# Nanobody variants against a cytochrome from Enterobacteriaceae

Target cytochrome: MTNETKPLTDFDQMMKDLSAENKPVEFGKYTFYVRPMTVAEYNIHTENDDKLSRDEETIFRCTMNKDGSQMFTNIEQVKLLNVQLRRVLIGNIAHLTLYIDPAVFEKK

Starting nanobody, numbered sequentially along the chain: QVQLQESGGGLVQAGGSLRLSCAVSGITVSELIVYWYRQAPGKQRELVAIITTKGIIDYADSAKGRFTISRDNTKNTVYLQMDNLKPEDTAVYYCNAQDTYHAYWGQGTQVTVSS

Co-folded model of the target and the binder:
């Protein structure tokens, strides 16, 4: 058997390809797609002390269509979502964001 | 009325450079969070770079070390300098901007990197 590591390129490319896809989020019969916040967006999020607007803005930025385009073009669309859907979306965005590369945090 | 106009795309050989511009009208560019996205055929549109209203910058891993986002407030324009271009950078590049209430998109500019 081989304990030799594969060339960094093959495995790293596969992991990069897999991590590049936006995460599907099921809500009833509908599927939404989310991405994690960037470090810059995370700073905006954590500096906003208004919990409601903070979450609405992050949902606005990080909820995508299947093709990767931004789902919402106006924040008022986010404000129309029911509470359960908002919680599901923000929870999944936050969860994905928790897996940020440690090197990103050192820029604080 | 806010409008974004991308320019600077084109055909370039691998290892080359291009500078994309996103000219903003209808609002002061420093009031916007500005993103560059790209979309290759058959792929999802992916984030490349961001500059916030306070000038905080971040890059996708694929862009780090090769691409530089910048903002020129006097020209009301955001740039994406792309160096050491690779065939996998071939995509339509989109400028996206957001104020507190609205998101705006440009029409996109094609970047093609030949090997």
């Amino acid at each position: 058997m081989t304990n030799e590591t594969k060339p960094l390129t093959d495995f790293d490319q596969m992991m990069k390809d897999l991590s590049a896809e936006n995460k599907p989020v099921e809500f009833g019969k509908y599927t939404f797609y989310v991405r994690p916040m960037t470090v810059a967006e995370y700073n905006i999020h954590t500096e906003n002390d208004d919990k409601l607007s903070r979450d609405e803005e992050t949902i606005f930025r990080c909820t995508m269509n299947k093709d990767g385009s931004q789902m919402f073009t106006n924040i008022e669309q986010v404000k129309l979502l029911n509470v359960q859907l908002r919680r599901v979306l923000i929870g999944n965005i936050a969860h994905l964001t928790l897996y940020i590369d440690p090197a990103v945090f050192e820029k604080k | 009325q806010v409008q974004l106009q991308e320019s600077g795309g084109g055909l370039v050989q691998a290892g080359g450079s291009l500078r994309l511009s996103c000219a903003v009208s209808g609002i002061t560019v420093s009031e916007l969070i500005v993103y560059w996205y790209r979309q290759a055929p058959g792929k999802q549109r992916e984030l490349v770079a961001i500059i916030t209203t306070k000038g905080i910058i971040d890059y996708a891993d694929s862009a780090k070390g090769r691409f530089t986002i910048s903002r020129d407030n006097t020209k009301n324009t955001v740039y994406l300098q792309m160096d050491n271009l690779k065939p996998e950078d071939t995509a339509v590049y989109y400028c996206n901007a957001q104020d507190t209430y609205h998101a705006y998109w440009g029409q996109g500019t094609q970047v093609t990197v030949s090997s």

All structures here are computed, and every statement about binding rests on a predicted interface rather than a measurement.

## The CDR2 and CDR3 contacts

The first variant is D58N+D99P, with the starting nanobody as the reference. Binder D58 lies against target T38 and A40 and hydrogen-bonds to the backbone of target V39, while binder D99 grazes target F60. The result is a predicted loss, and the variant cannot be placed reliably on the target. Neutral asparagine may be a poorer partner for a backbone NH, or proline may distort CDR3.

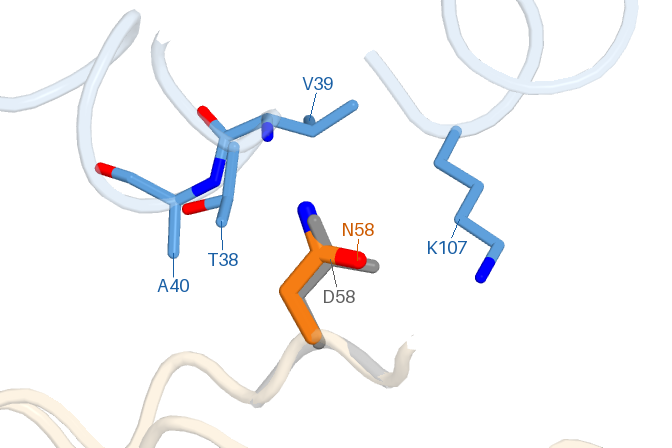
D58N overlaid on the reference pose near target T38, V39 and A40, with the old side chain gray, the new one orange and target residues blue. Here and below, any dashes link polar atoms that lie close in one sampled model; the text counts only contacts that most of the models share.

I56N+H102N alters the binder's contact with target A40 and its hydrogen bond to target N74, respectively. Predicted binding is essentially unchanged, and the reference stays. Binder N56 only brushes target A40, while binder N102 keeps the hydrogen bond, suggesting that an amide can stand in for histidine.

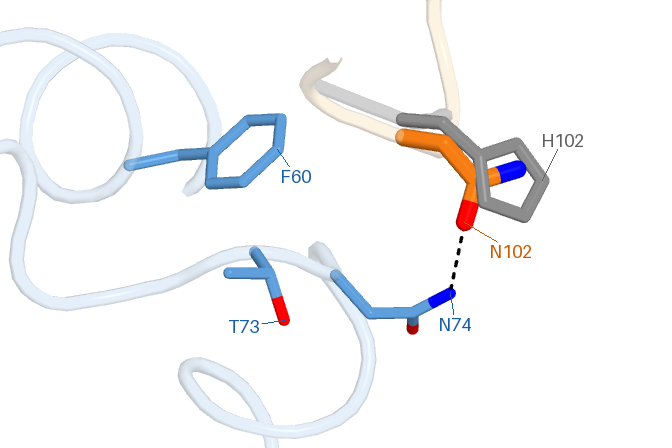
H102N beside target F60, T73 and N74.

In I56L+D58V+D99Y+Y101Q, the first two positions contact target T38 to A40 and the third grazes target F60. Binder Y101 rests on target I75 and pairs with its backbone. A predicted loss follows, with no dependable model of the complex. Valine cannot make the aspartate's side-chain hydrogen bond, one possible cause among several.

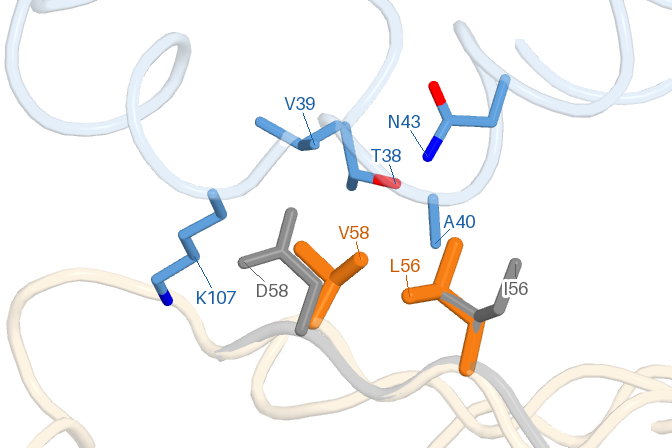
D58V and I56L on the reference pose, near target T38, V39, A40 and N43.

T100K+H102N changes a threonine at the fringe of target E57, F60 and I75, along with the histidine bonded to target N74. It gives a predicted gain and becomes the reference. Binder N102 retains the bond, and binder Y101 adds a backbone hydrogen bond to target N74. Binder K100 makes only glancing contacts, though its charge may complement target E57. Neither mutation is tested alone.

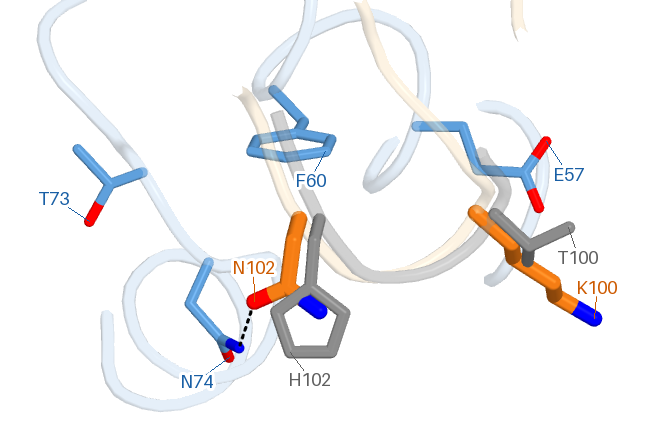
H102N and T100K with target E57, F60, T73 and N74.

## Around target E41, E47 and N74

I50V+T52M shortens a binder side chain lying on target A40 and E41 and lengthens one against target I44. The predicted loss is large, and the binding geometry is uncertain. Methionine may crowd the target helix, while valine may leave a gap beside it.

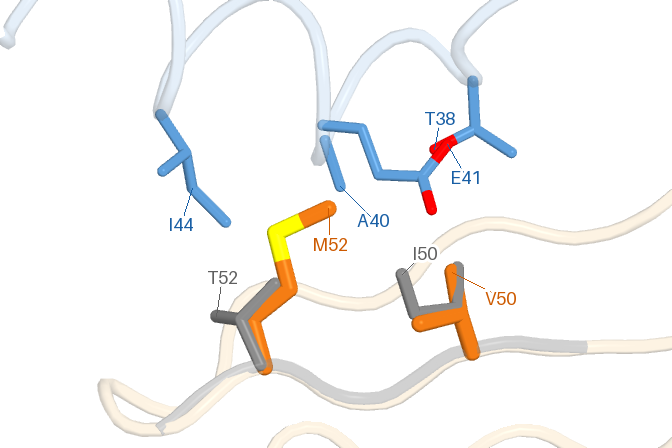
T52M and I50V superimposed on the reference pose, with target T38, A40, E41 and I44.

Next comes Y35F+D58P. Binder Y35 contacts and hydrogen-bonds to target E41, and binder D58 now bonds to the backbone of both target V39 and A40. This variant shows a large predicted loss and yields no trustworthy structure. Phenylalanine lacks the hydroxyl and proline the carboxylate, so two polar anchors probably disappear together.

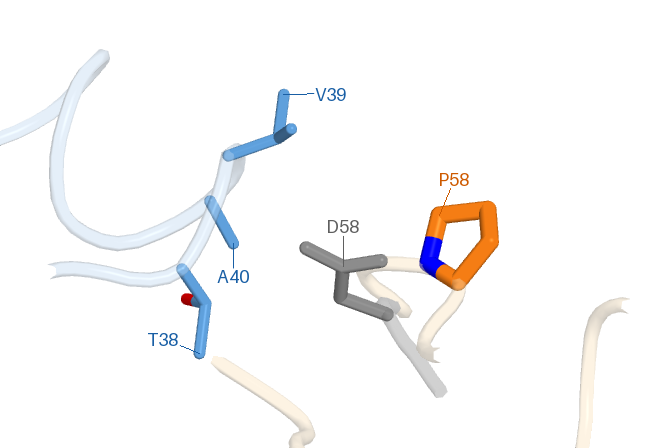
D58P set on the reference pose beside target T38, V39 and A40.

K54H+N102Y replaces the binder's salt-bridge partner for target E47 and its hydrogen-bond partner for target N74. The outcome is a predicted loss, with the new contacts unresolved. A mostly neutral histidine would attract glutamate less than lysine does, and tyrosine may be too long to reproduce the asparagine's bond.

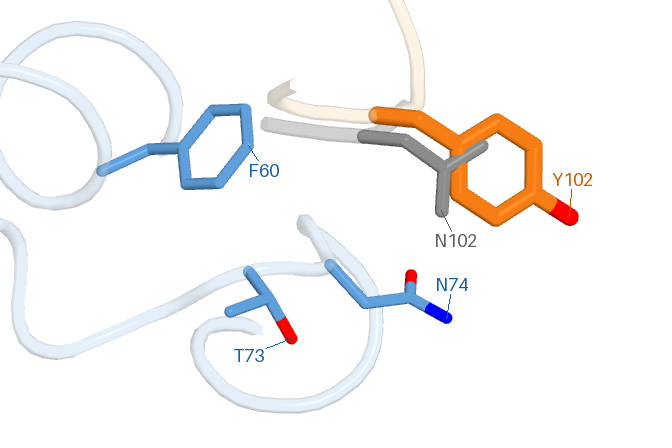
N102Y near target F60, T73 and N74.

Y35F+D58Y+Y101D+A103F involves the binder's bonds to target E41, V39 and A40, and its contacts with target N74 and I75. It also replaces binder A103, which nestles against target F60 and T73 and pairs with the latter's backbone. A large predicted loss results, without a credible docking arrangement. Missing hydrogen bonds or an oversized ring in the alanine's place could each contribute.

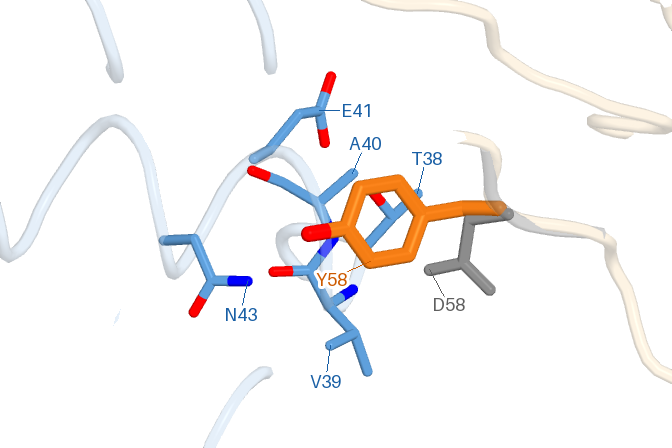
D58Y overlaid on the reference pose among target T38, V39, A40, E41 and N43.

In Y35E+Q98H+N102L+A103L, the outgoing residues hydrogen-bond to target E41, Q70, N74 and T73, respectively, the last through the backbone. The predicted loss is again large, and no clear binding mode emerges. Binder E35 would face the like charge of target E41, and leucine at binder position 102 has no polar side chain to offer, but the effects cannot be separated.

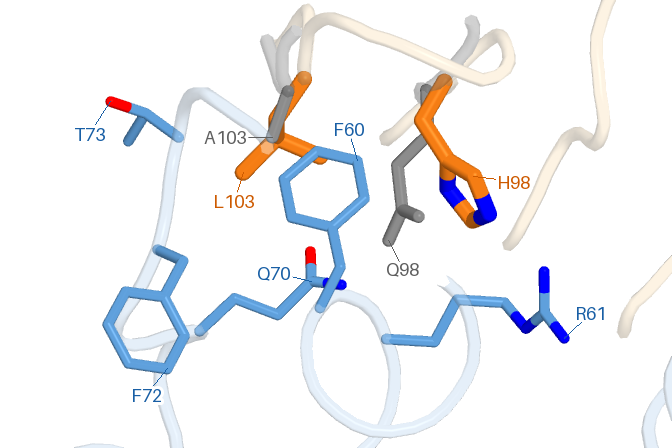
A103L and Q98H with target F60, R61, Q70, F72 and T73.

V34M+I56N changes a valine with no persistent target contact and the isoleucine on target A40. The prediction stays level, so neither mutation is kept. Binder N56 skims target A40 and K107, while binder D58 picks up packing against target A40. Both variants containing I56N are neutral, which suggests that the isoleucine contributes little.

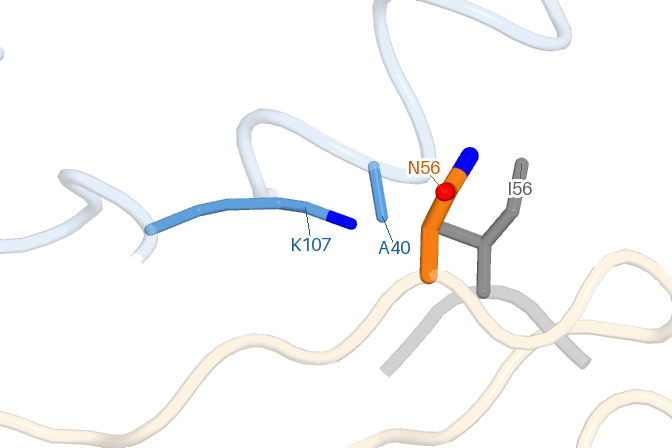
I56N beside target A40 and K107.

Y35E+N96I replaces the tyrosine bonded to target E41 and an asparagine just within reach of target Q70. It brings a large predicted loss, leaving the complex poorly defined. Exchanging a hydrogen bond for repulsion between glutamates is a plausible cause, although N96I may share responsibility.

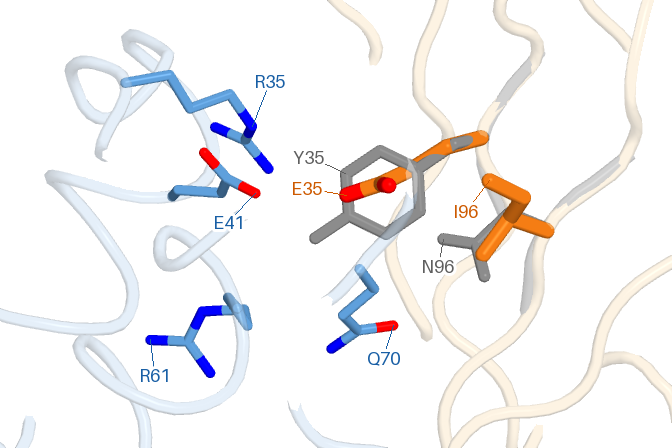
Y35E and N96I on the reference pose, with target R35, E41, R61 and Q70.

Y35D+I56L+D58A+N96T alters those same two binder positions, plus the pair contacting target T38 to A40. Another large predicted loss follows, with no reliable placement. Binder D35 would also put negative charge near target E41, and alanine cannot replace the carboxylate that engages the target backbone.

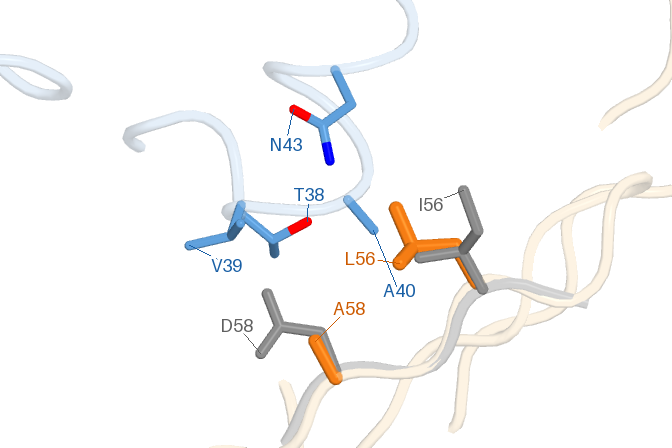
D58A and I56L superimposed on the reference pose near target T38, V39, A40 and N43.

## The target helices bearing A40 and F60

I56W+Q98F introduces aromatic rings where isoleucine touches target A40 and glutamine hydrogen-bonds to target Q70. A predicted gain makes this the reference. Binder W56 spreads over target A40, N43, I44 and E47, and binder F98 lies against target F60, R61 and Q70. Binder I33 also reaches target R61, and target Q70 gains a hydrogen bond from binder Y37 while losing contact with binder W105. Broader packing probably outweighs the glutamine's bond, though each ring's share is unknown.

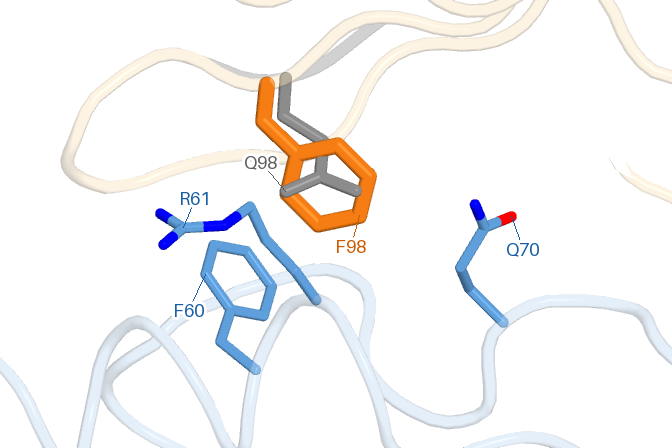
Q98F among target F60, R61 and Q70.

F98Q+N102H restores two starting residues, removing the ring on target F60, R61 and Q70 and the amide bonded to target N74. This produces a predicted loss. Binder H102 preserves the bond, but binder Q98 only skirts the ring's former partners. Binder I33 leaves target R61, and binder Y37 and N96 both lose hydrogen bonds to target Q70. These changes point toward the missing phenylalanine without isolating it.

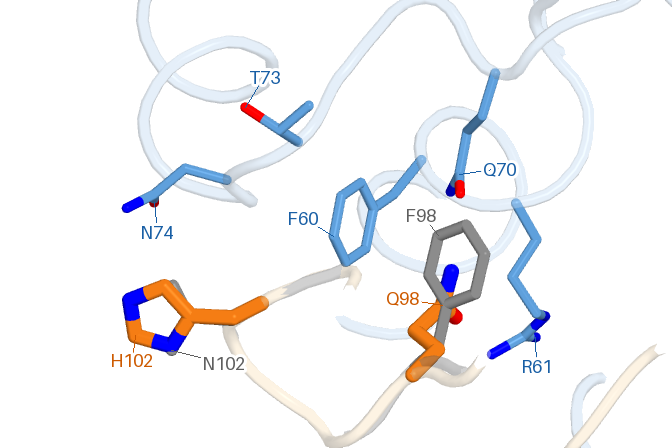
F98Q and N102H with target F60, R61, Q70, T73 and N74.

F98S+Y101L replaces the same ring and the tyrosine that engages target N74 and I75. Here the predicted loss is large, and the nanobody shifts on the target. Binder S98 scarcely reaches target F60, while binder L101 holds target I75 but lacks the bond to target N74. Binder Y37 loses its bond to target Q70, and binder R45 its packing on target G68 and S69. Serine may be too small to support the reference orientation.

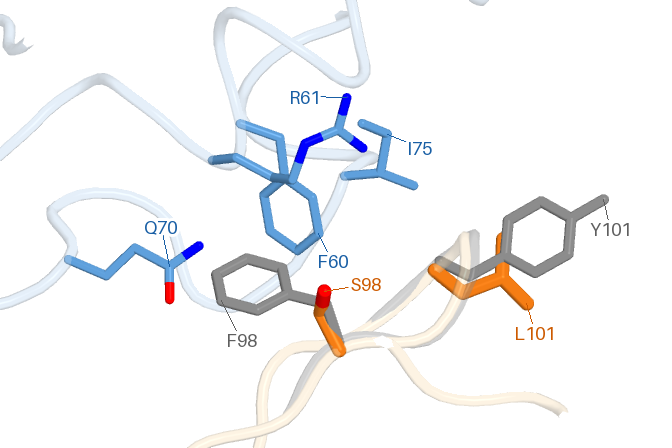
Y101L and F98S near target F60, R61, Q70 and I75.

## The loop periphery and adjoining contacts

T28A+T53P+Y59L+D99T changes three binder residues that make no lasting target contact and an aspartate that grazes target F60. The variant registers a predicted gain, and all four mutations enter the reference. The contacts do not explain this: binder T99 remains marginal, the other three stay clear, and binder T52 loses contact with target A40. Altered loop shape or reduced negative charge might contribute.

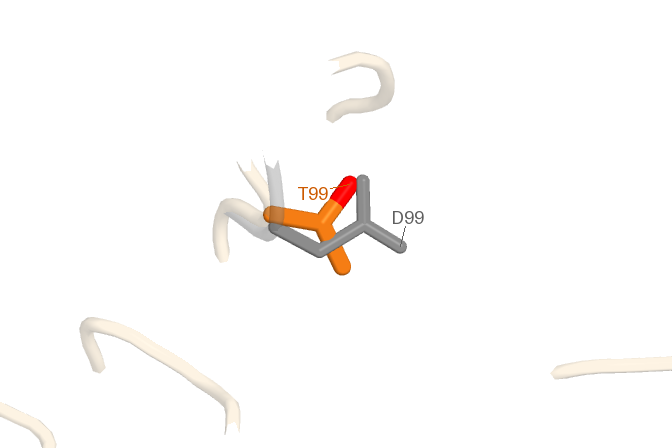
D99T, with no target residue near enough to be drawn.

T52V+D58R replaces the threonine against target I44 and the aspartate now hydrogen-bonded to target T38 and the backbone of target V39 and A40. A large predicted loss results. Binder V52 touches target A40 and I44, while binder R58 lies on target T38 and V39 without those bonds. Binder W56 also loses target A40, and binder N96 its bond to target Q70. The aspartate probably caps exposed NH groups at the start of the target helix, a role arginine cannot fill.

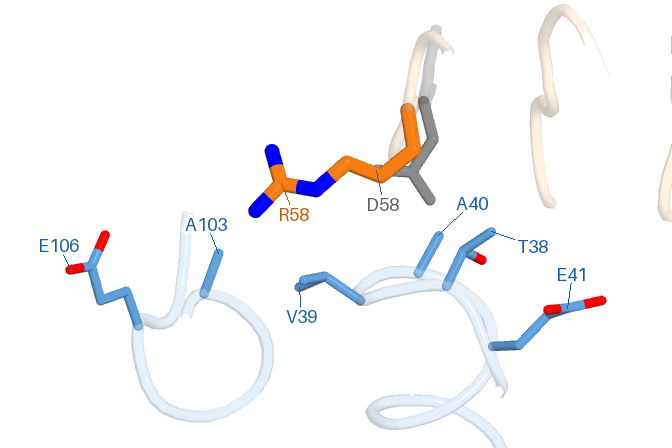
D58R beside target T38, V39, A40 and E41.

F98I+Y101P exchanges the ring on target F60, R61 and Q70 and the tyrosine whose backbone bonds to target N74 and I75. It incurs a large predicted loss, and its contacts cannot be assigned with confidence. Proline has no backbone NH and may disrupt the pairing, while branched isoleucine may fit less well than a flat ring.

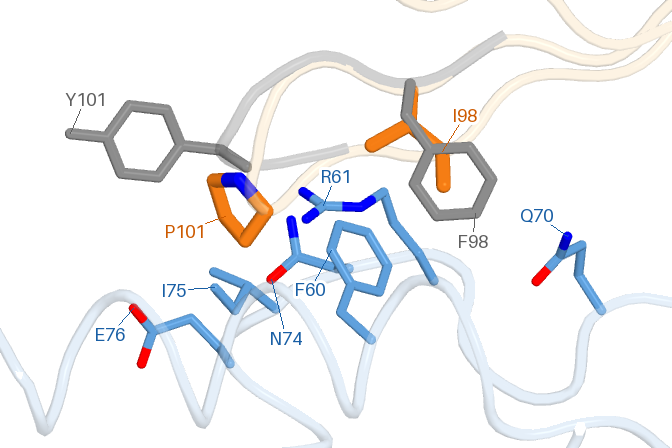
F98I and Y101P on the reference pose, with target F60, R61, Q70, N74 and I75.

T52N+T99N mutates two threonines, one resting on target I44 and one brushing target F60. The outcome is a large predicted loss, even though binder N52 adds hydrogen bonds to target N43 and the backbone of target A40. Binder N99 stays peripheral. Farther away, binder Q44 loses its bond to the backbone of target N22, and binder W105 leaves target T73. The local contacts do not account for the result; a small rearrangement might cost more elsewhere than it adds here.

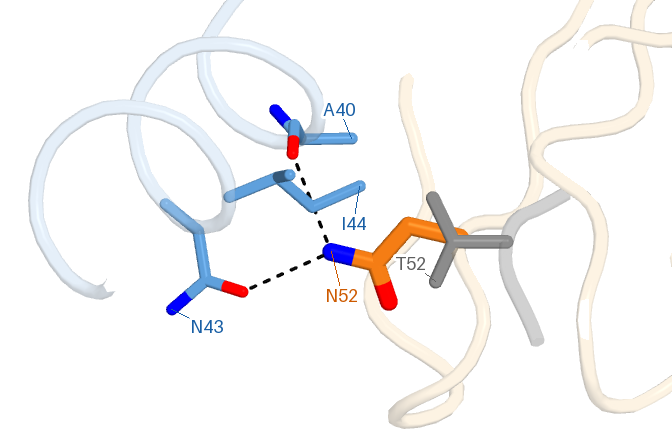
T52N with target A40, N43 and I44.

## The whole interface

The best design carries T28A+T53P+I56W+Y59L+Q98F+D99T+T100K+H102N. It shows a large predicted gain over the start, and its interface is modelled with moderate confidence.

Final nanobody: QVQLQESGGGLVQAGGSLRLSCAVSGIAVSELIVYWYRQAPGKQRELVAIITPKGWIDLADSAKGRFTISRDNTKNTVYLQMDNLKPEDTAVYYCNAFTKYNAYWGQGTQVTVSS

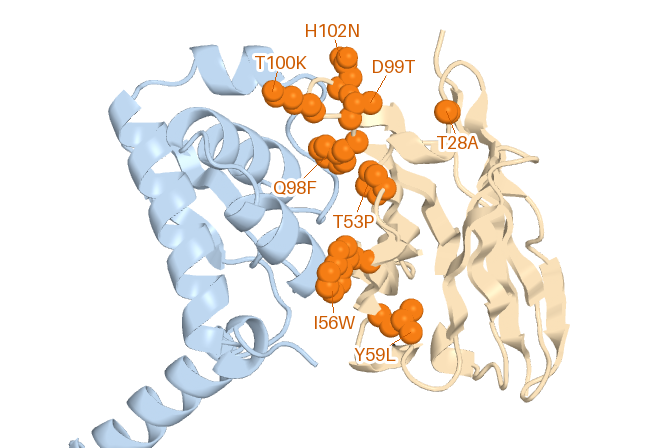
The final complex, with the target pale blue, the binder pale orange and side chains that differ from the start as orange spheres.

Because every variant combines mutations, preferences at single positions are inferences. Along target T38 to E47, the predictions favor binder D58 to accept hydrogen bonds at the start of the helix, binder Y35 to offer a hydroxyl to target E41, and binder K54 to pair with target E47. Binder I50 and a compact T52 pack between them, and binder position 56 accommodates tryptophan over target A40.

In CDR3, they favor an aromatic F98 against target F60, R61 and Q70, and a lysine at position 100 near target E57. Binder Y101 and a small A103 maintain backbone pairing with target I75 and T73, with a polar residue such as asparagine between them for target N74. The binder's framework residues Y37, Q44 and R45, never varied here, engage the target loop from K66 to Q70.

The predictions disfavor variants that remove the binder's hydroxyl at 35 or carboxylate at 58, put an acid opposite target E41, or give up the ring at binder position 98. The same holds for those that replace binder T52 or Y101, or enlarge binder A103.